Side-chain swaps in a minibinder against a Collinsella fructose PTS protein

The site on the fructose-specific PTS system EIIABC component from Collinsella poses a mixed chemical problem. Leucines and methionines lie among charged side chains and exposed loop backbone, so a binder has to cover greasy surface while accommodating polar groups that would otherwise face water. All structures and binding outcomes here are computed predictions, and none has been measured.

Target sequence: MERVFTQDQVLLDLGASCAEDVFRAVADRAQSLGIASADGAYQGLLEREREVATGLMDGYAIPHTKCPAIERAAMFYVRTAAPLEWQTMDDQPVQHLFVLMAPHANGGEEHLKLLSALATCLLKDEFKNAVATAERAEDVVSIVMEHIEKECE

Starting binder sequence: QKKKNKSKKEKKKEEEERKQSLKEKKKALKGLKKTFGPAVRSSKSKKSAKRIKKYYFYVFRNIMHA

Predicted complex (target, then binder):
């Protein structure tokens, strides 16, 4: 099974001051990895965010897009250097973001499963704490994939 | 006739994509209910149950807009 989440898709200590900065950084990384065109992914994320904001709770958000610019399903994790103002369900700023990308024509079912599984994982304080304190991209990937795979079964 | 068939084919494809997308969303929502129902019932407090319900609403809304 092709992995949707690798250590190259982890951005730690990202210097960003707004959602647009995060989306640009992730879109650029996606292009460098052959996952998407940068401009298309950026615009897809912006358009989706403006429809209904993706801020959740406890400093987390799950921005996502399904659009033609995306070549294959992918997940990114971003931890920003400082909390960002974001419309959320608990009126708290965001510092942890899981960004999901899916192709327009394929992967819709897997995209929704990933979104659901991730949100279910984020119910758990142990998961959030482990993700928030992991210092290495490898460790973030291991923590996230172990929990996600369990929820997708 | 070929041009006309292409237009009909394109409209049919778009409708099938819409139907497939809705089917995928319905399936995801069924799975969501199976997960969050028990989590609410097993929560340790009214505060925890409210938070779990917020997560459910969040995921429901985001599935619909995905």
């Amino acid at each position: 099974m092709e992995r949707v989440f690798t250590q190259d898709q982890v951005l730690l200590d990202l210097g960003a001051s707004c959602a647009e900065d995060v989306f640009r950084a992730v879109a650029d990384r996606a292009q460098s990895l052959g996952i998407a065109s940068a401009d298309g992914a950026y615009q897809g994320l912006l358009e989706r965010e403006r429809e209904v904001a993706t801020g959740l709770m406890d400093g987390y958000a799950i921005p996502h897009t399904k659009c033609p610019a995306i070549e294959r399903a992918a997940m990114f994790y971003v931890r920003t250097a400082a909390p960002l103002e974001w419309q959320t369900m608990d009126d708290q700023p965001v510092q942890h973001l899981f960004v999901l990308m899916a192709p327009h024509a394929n992967g819709g079912e897997e995209h929704l499963k990933l979104l659901s599984a991730l949100a279910t994982c984020l119910l758990k304080d142990e998961f959030k704490n482990a993700v928030a304190t992991a210092e290495r991209a490898e460790d973030v990937v291991s923590i996230v994939m172990e929990h996600i795979e369990k929820e997708c079964e | 006739q070929k041009k006309k068939n292409k237009s009909k084919k394109e409209k049919k494809k778009e409708e099938e994509e819409r139907k497939q997308s809705l089917k995928e969303k319905k399936k995801a929502l069924k799975g969501l209910k199976k997960t969050f129902g028990p989590a609410v019932r097993s929560s340790k407090s009214k505060k925890s149950a409210k938070r779990i319900k917020k997560y459910y609403f969040y995921v429901f809304r985001n599935i619909m807009h995905a």

The 66-residue binder meets the site with two helices. Each trial makes swaps in the parent, meaning the best design so far, and is compared with it. Residues belong to the binder unless marked as the target's.

Trial 1 is A28F+H65S. A28, in the first helix, rests on target L112, while H65, ending the second, touches target V52 and hydrogen-bonds to target R48 and E51. Predicted binding is greatly reduced. F28 reaches target E109, L112 and K113, but S65 keeps only a bond to target R48. Either the lost histidine contacts or the added bulk at 28 could be responsible.

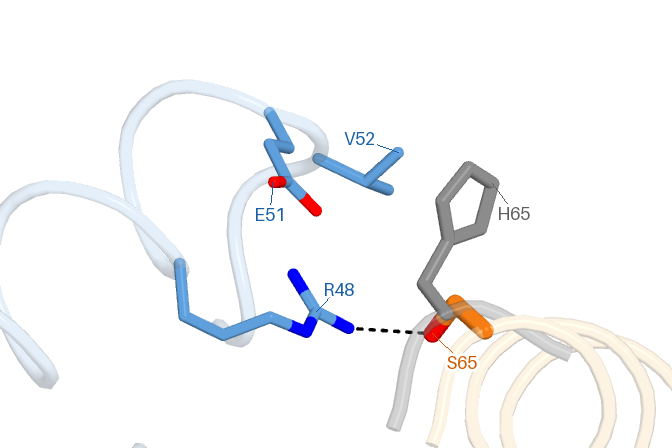
H65S beside target R48, E51 and V52, with the old side chain gray, the new one orange and target residues blue. Dashes in these pictures mark polar contacts in a single prediction; some don't hold up in repeat predictions, and the text doesn't count them.

Trial 2 is K27L+R51M+R61T+H65W. K27 and R51 form salt bridges with target E109 and D58 respectively, and R61 and H65 both touch target V52. The modelled association deteriorates sharply. The binder shifts, both bridges vanish, and neither T61 nor W65 holds a lasting contact, so the cost may be shared.

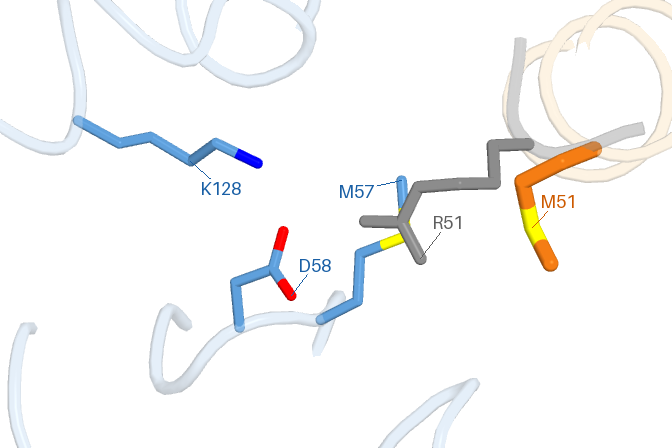
R51M with target M57, D58 and K128.

Trial 3 is K25A+K54N. K25 lies against target L112, and K54, in the second helix, touches target M57 and bonds to the backbone of target M89. The variant is predicted to bind far worse than the parent. A25 only grazes target L112, and N54 meets target M89 without the bond. Lysine's reach probably matters at one or both positions.

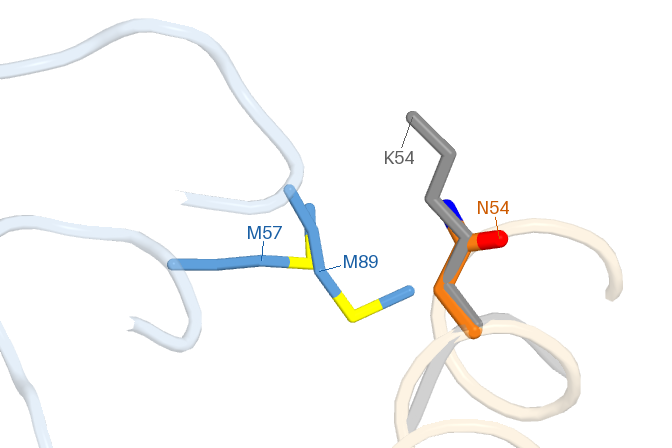
K54N with target M57 and M89.

Trial 4 is S21Q+K27R. In the first helix, S21 grazes target K66 and K27 pairs with target E109. This binder is expected to stick about as well as the parent, which is kept. Q21 remains peripheral and R27 preserves the salt bridge, suggesting that either positive side chain serves.

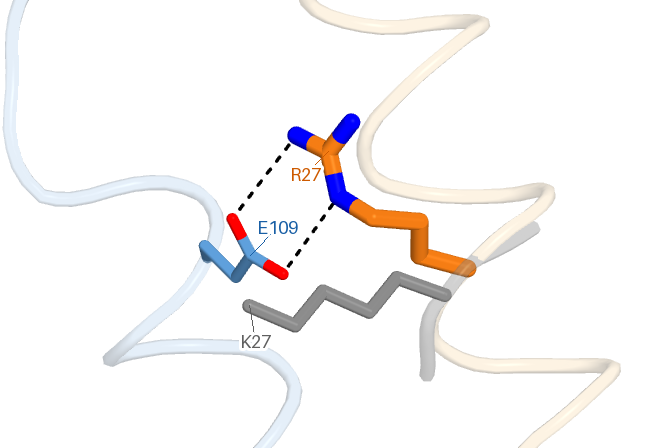
K27R with target E109.

Trial 5 is F36Y+K54L+Y55N+N62D. F36 touches target L123, while K54 and N62 bond to target M89 and R48 respectively. Y55 nestles among target L56, M57, L122 and L123, bonding to target D58 and the L122 backbone. Predicted binding falls steeply, and the binder cannot be placed reliably. A small polar residue at 55 plausibly suits this greasy patch poorly, but there are no dependable contacts to confirm it.

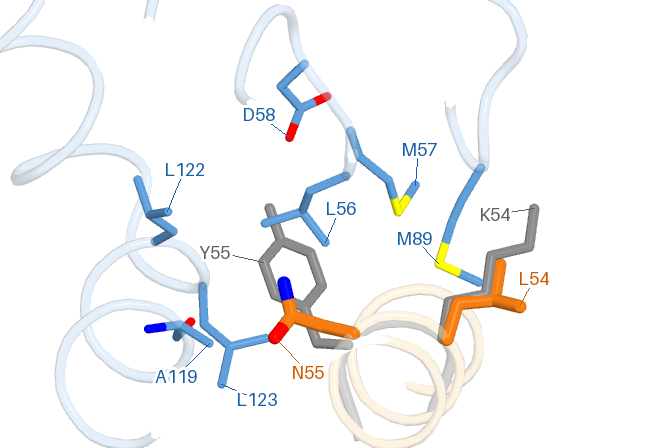
Y55N+K54L laid onto the parent's pose, with target L56, M57, D58, M89, L122 and L123.

Trial 6 is K54E+N62Y. K54 bonds to the target M89 backbone, and N62 bonds to target R48 and touches target H64. The computed association weakens greatly. Both bonds go, and Y62 bonds to the backbone of target T54 and G55 as Y58 loses target T54. The ring may compete with Y58, and E54 may be unwelcome near the target's acidic loops.

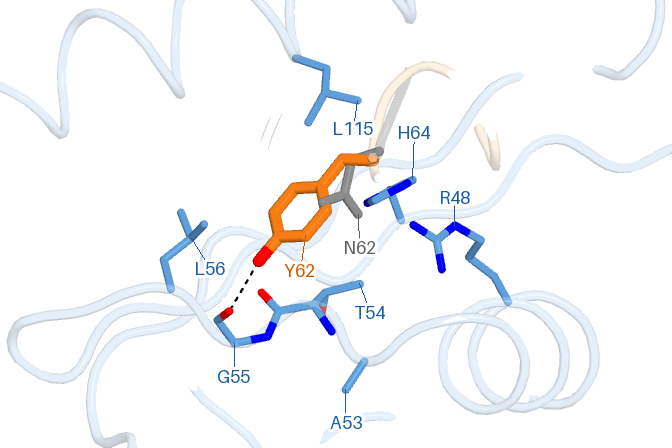
N62Y with target R48, T54, G55, L56 and H64.

Trial 7 is Y55F+Y56F. Y55 makes its two hydrogen bonds at the target's greasy patch, whereas Y56 has no persistent contact. Predicted binding is judged better, and this variant becomes the parent. F55 gives up the bonds but adds target M89 and A119, while F56 stays uninvolved. R51 gains a bridge to target D90, and L32 reaches target S116. A purely nonpolar ring may seat better here, although neither swap is tested alone.

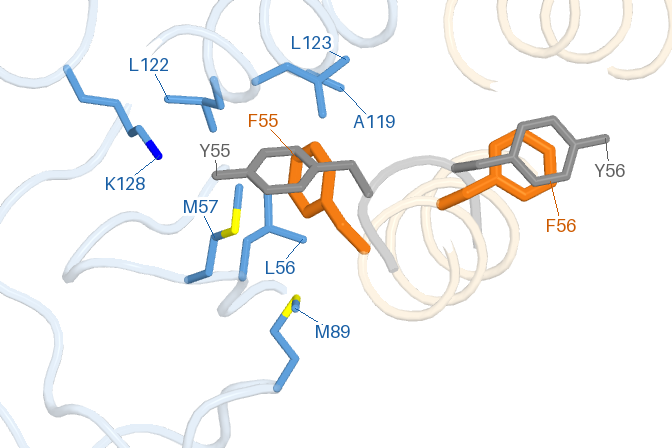
Y55F+Y56F with target L56, M57, M89, A119, L122 and L123.

Trial 8 is F55M+I63R. F55 fills the greasy patch, and I63, two turns along, touches target L115. This binder is expected to stick far less well than the parent. M55 misses target M89, R63 lies on target L112, and the binder shifts, loosening first-helix contacts. Losing the rigid ring and placing charge against leucine are both plausible costs.

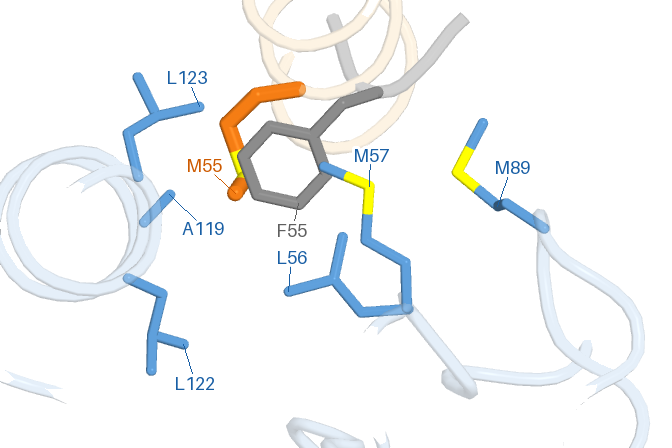
F55M with target L56, M57, M89, A119, L122 and L123.

Trial 9 is E24K+R51N+F55L+A66P. E24 rests on target G108 and E109, R51 bridges target D58 and D90, F55 occupies the patch, and terminal A66 only skims the target. Predicted binding is greatly reduced, and no trustworthy arrangement emerges. Removing the arginine and the ring together is a likely cause, though it cannot be traced in contacts.

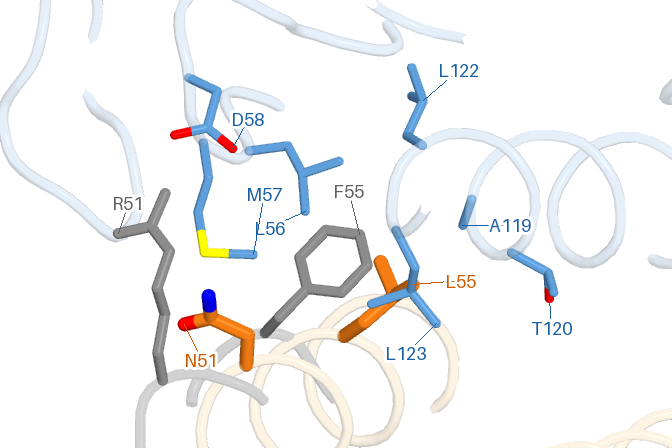
F55L+R51N with target L56, M57, D58, A119, L122 and L123.

Trial 10 is F36M+H65Y. F36 touches target L123, and H65 contacts target R48, E51 and V52. The modelled association seems to hold, and the parent stays. M36 disengages while F56 reaches target L123, perhaps compensating. Y65 keeps all three neighbors and the bond from its backbone to target R48, so the lost hydrogen bond to target E51 appears dispensable.

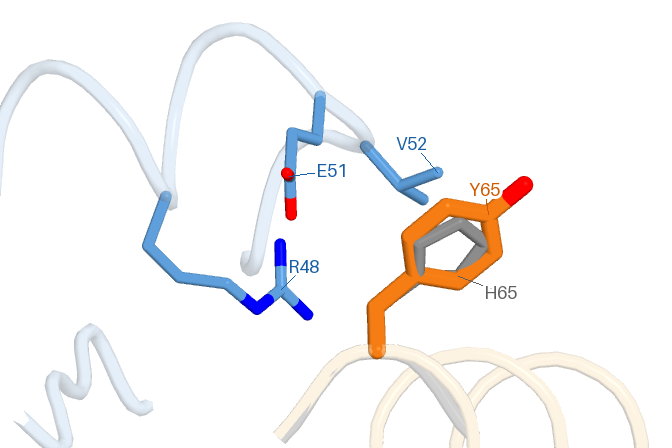
H65Y with target R48, E51 and V52.

Trial 11 is E17D+K54L+F55E+R61T. E17 grazes target H104, K54 bonds to target M89, F55 sits in the patch, and R61 touches target V52. Computed binding is judged far worse than the parent's. T61 keeps its contact, but D17 has none, L54 loses the bond, and E55 retains only target L56 and L123. Burying a carboxylate among leucines is probably costly.

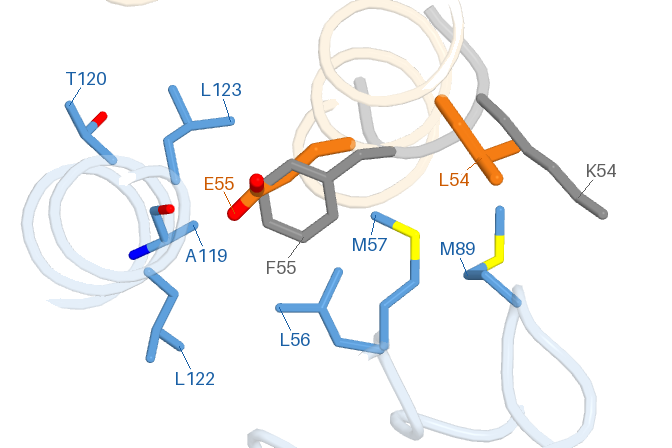
F55E+K54L with target L56, M57, M89, A119, L122 and L123.

Trial 12 is R51A+H65F. R51 pairs with target D58 and D90, and H65 bonds to target R48 and E51. This binder is predicted to stick far more weakly than the parent. F65 makes the same contacts as the tolerated Y65, whereas A51 loses both salt bridges. That points to the arginine as the larger loss, without isolating it.

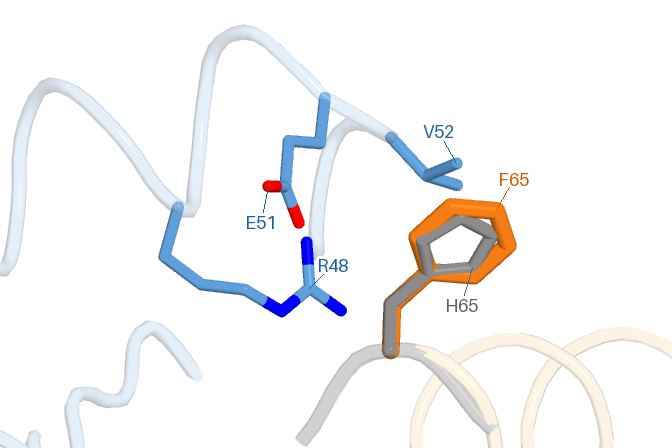
H65F with target R48, E51 and V52.

Trial 13 is I52L+F55Y. I52 touches target L123, at the edge of the patch holding F55. Predicted binding drops sharply. L52 keeps its contact, while Y55 bonds to the target L122 backbone and misses target M89. R51 also loses target D90. The hydroxyl or the altered branching at 52 may reseat the helix unfavorably.

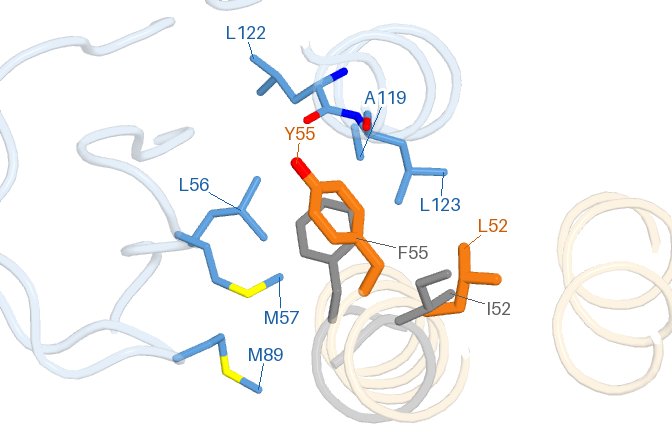
F55Y+I52L with target L56, M57, M89, A119, L122 and L123.

Trial 14 is K27Y+L32A. On the first helix, K27 pairs with target E109 and L32 touches target S116. The modelled association deteriorates, though less than in the preceding trial. Y27 merely brushes target E109, A32 loses touch, and the bridge from R51 to target D90 goes. First-helix contacts may help position the second helix.

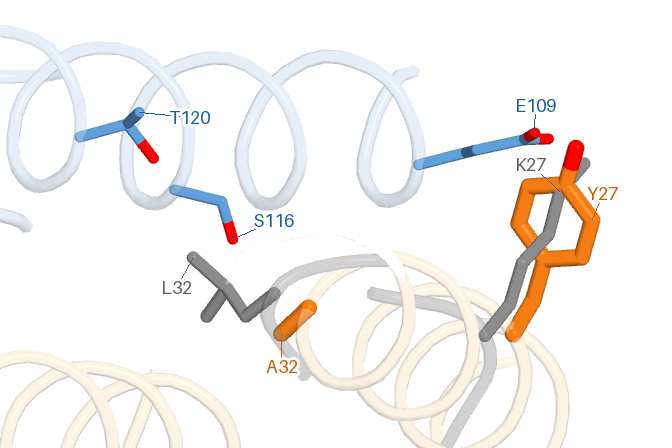
L32A+K27Y with target E109, S116 and T120.

Trial 15 is F36M+R51Q+K54V+Y58F. F36 touches target L123, R51 bridges the two target aspartates, and K54 and Y58 lie against target M89. Predicted binding is judged far worse. F58 spreads over target T54, G55, L56, I62 and M89, but M36 and Q51 make only glancing contacts and V54 lacks the backbone bond. The polar losses probably outweigh the extra packing.

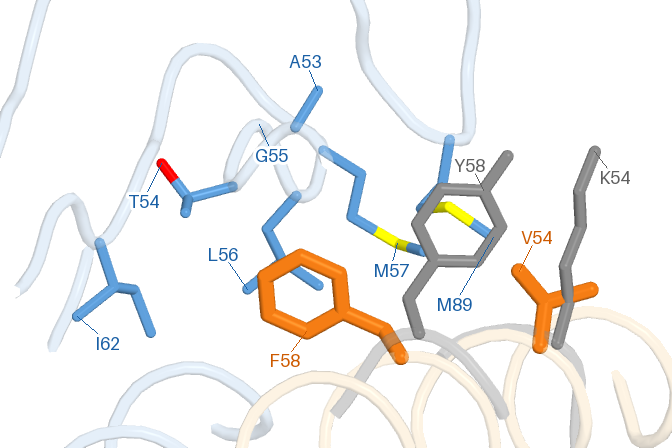
Y58F+K54V with target T54, G55, L56, I62 and M89.

Trial 16 is E24L+F55Y. E24 lies against target G108 and the like-charged target E109, and F55 fills the patch. This binder is expected to stick about as well as the parent, which is retained. L24 touches target E109 without repulsion, and Y55 now bonds to the target A119 backbone while keeping target M89. Tyrosine may be harmless in this seating, or a gain at 24 may offset its cost.

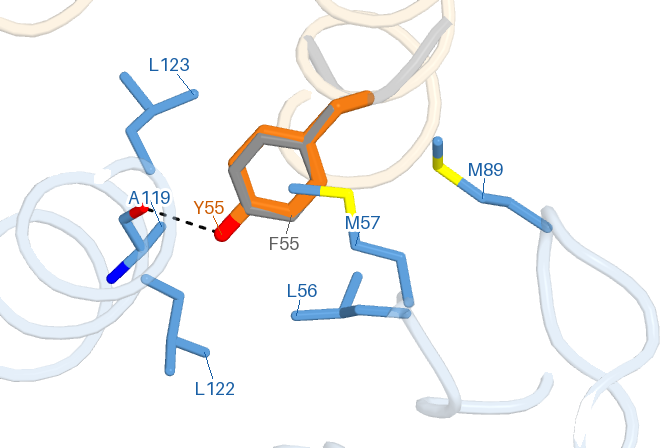
F55Y with target L56, M57, M89, A119, L122 and L123.

Trial 17 is E17R+K54R+F55L+A66R. E17 and A66 only skim the target, K54 bonds to target M89, and F55 occupies the patch. Predicted binding is greatly reduced, with no reliable placement from which to read contacts. Trial 9 shares F55L and this result, hinting that leucine cannot replace the ring, although both variants also alter A66 and two other positions.

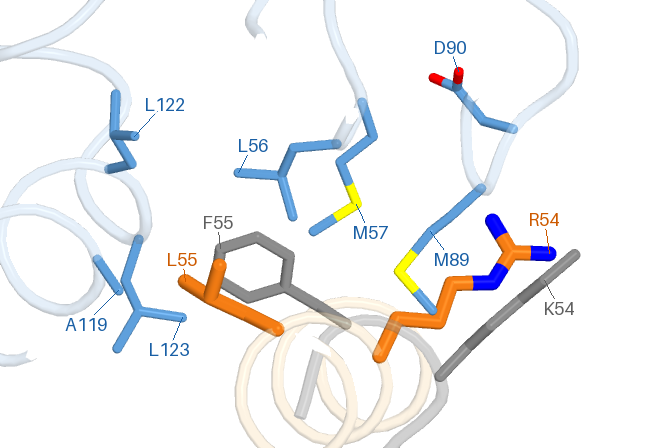
F55L+K54R with target L56, M57, M89, D90, L122 and L123.

Trial 18 is K6L+E24L+T35I+P38A, all in the first helix. E24 sits by target G108 and E109, T35 touches target T120, and K6 and P38 make no lasting contact. The modelled association improves, and this variant becomes the parent. L24 rests on target E109, I35 keeps target T120, and L6 and A38 remain uninvolved. The contacts alone explain little. Relief of charge repulsion at 24, greasier packing at 35 or a steadier helix without proline could each contribute.

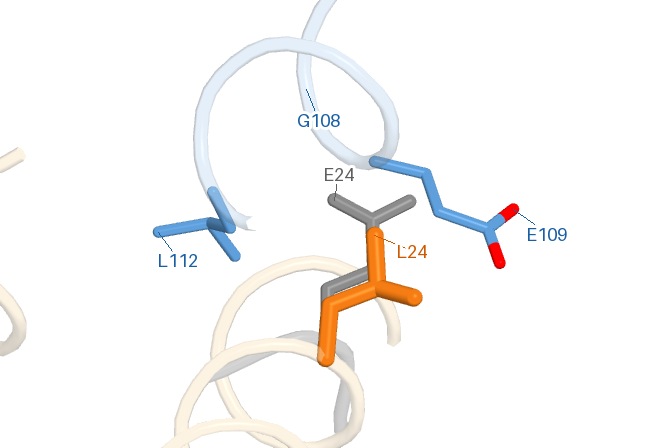
E24L with target G108, E109 and L112.

The best design overall comes from trial 18 and carries K6L+E24L+T35I+P38A+Y55F+Y56F. It is predicted to bind far better than the start, with a confidently modelled interface.

Final binder sequence: QKKKNLSKKEKKKEEEERKQSLKLKKKALKGLKKIFGAAVRSSKSKKSAKRIKKFFFYVFRNIMHA

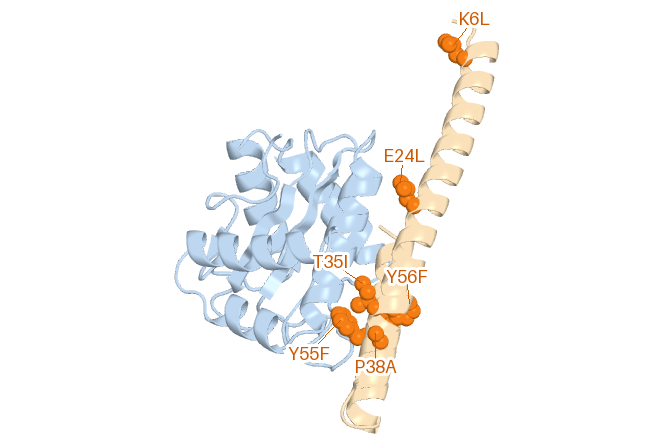
The whole final complex, with the target pale blue, the binder pale orange and side chains that differ from the start as orange spheres.

The predictions favor an aromatic ring at binder position 55, preferably phenylalanine, against target L56, M57, M89, A119, L122 and L123. Nonpolar I52, V59 and I63 extend this packing along the target's helix, and Y58 covers target T88 and M89. Around that core, the favored designs keep arginine at 51 for target D58 and D90, lysine at 54 for the target M89 backbone, asparagine at 62 for target R48, and arginine at 61 over target V52. Histidine or tyrosine serves at 65.

On the first helix, the predictions favor an uncharged residue at 24 and a positive one at 27 near target E109, a long side chain at 25 over target L112, and nonpolar residues at 32 and 35. They disfavor variants that put a nonaromatic residue at 55, remove the charge at 51, replace K54 or N62, or add bulk at 28 or charge at 63. Because every trial combines swaps, these preferences for individual positions remain inferences.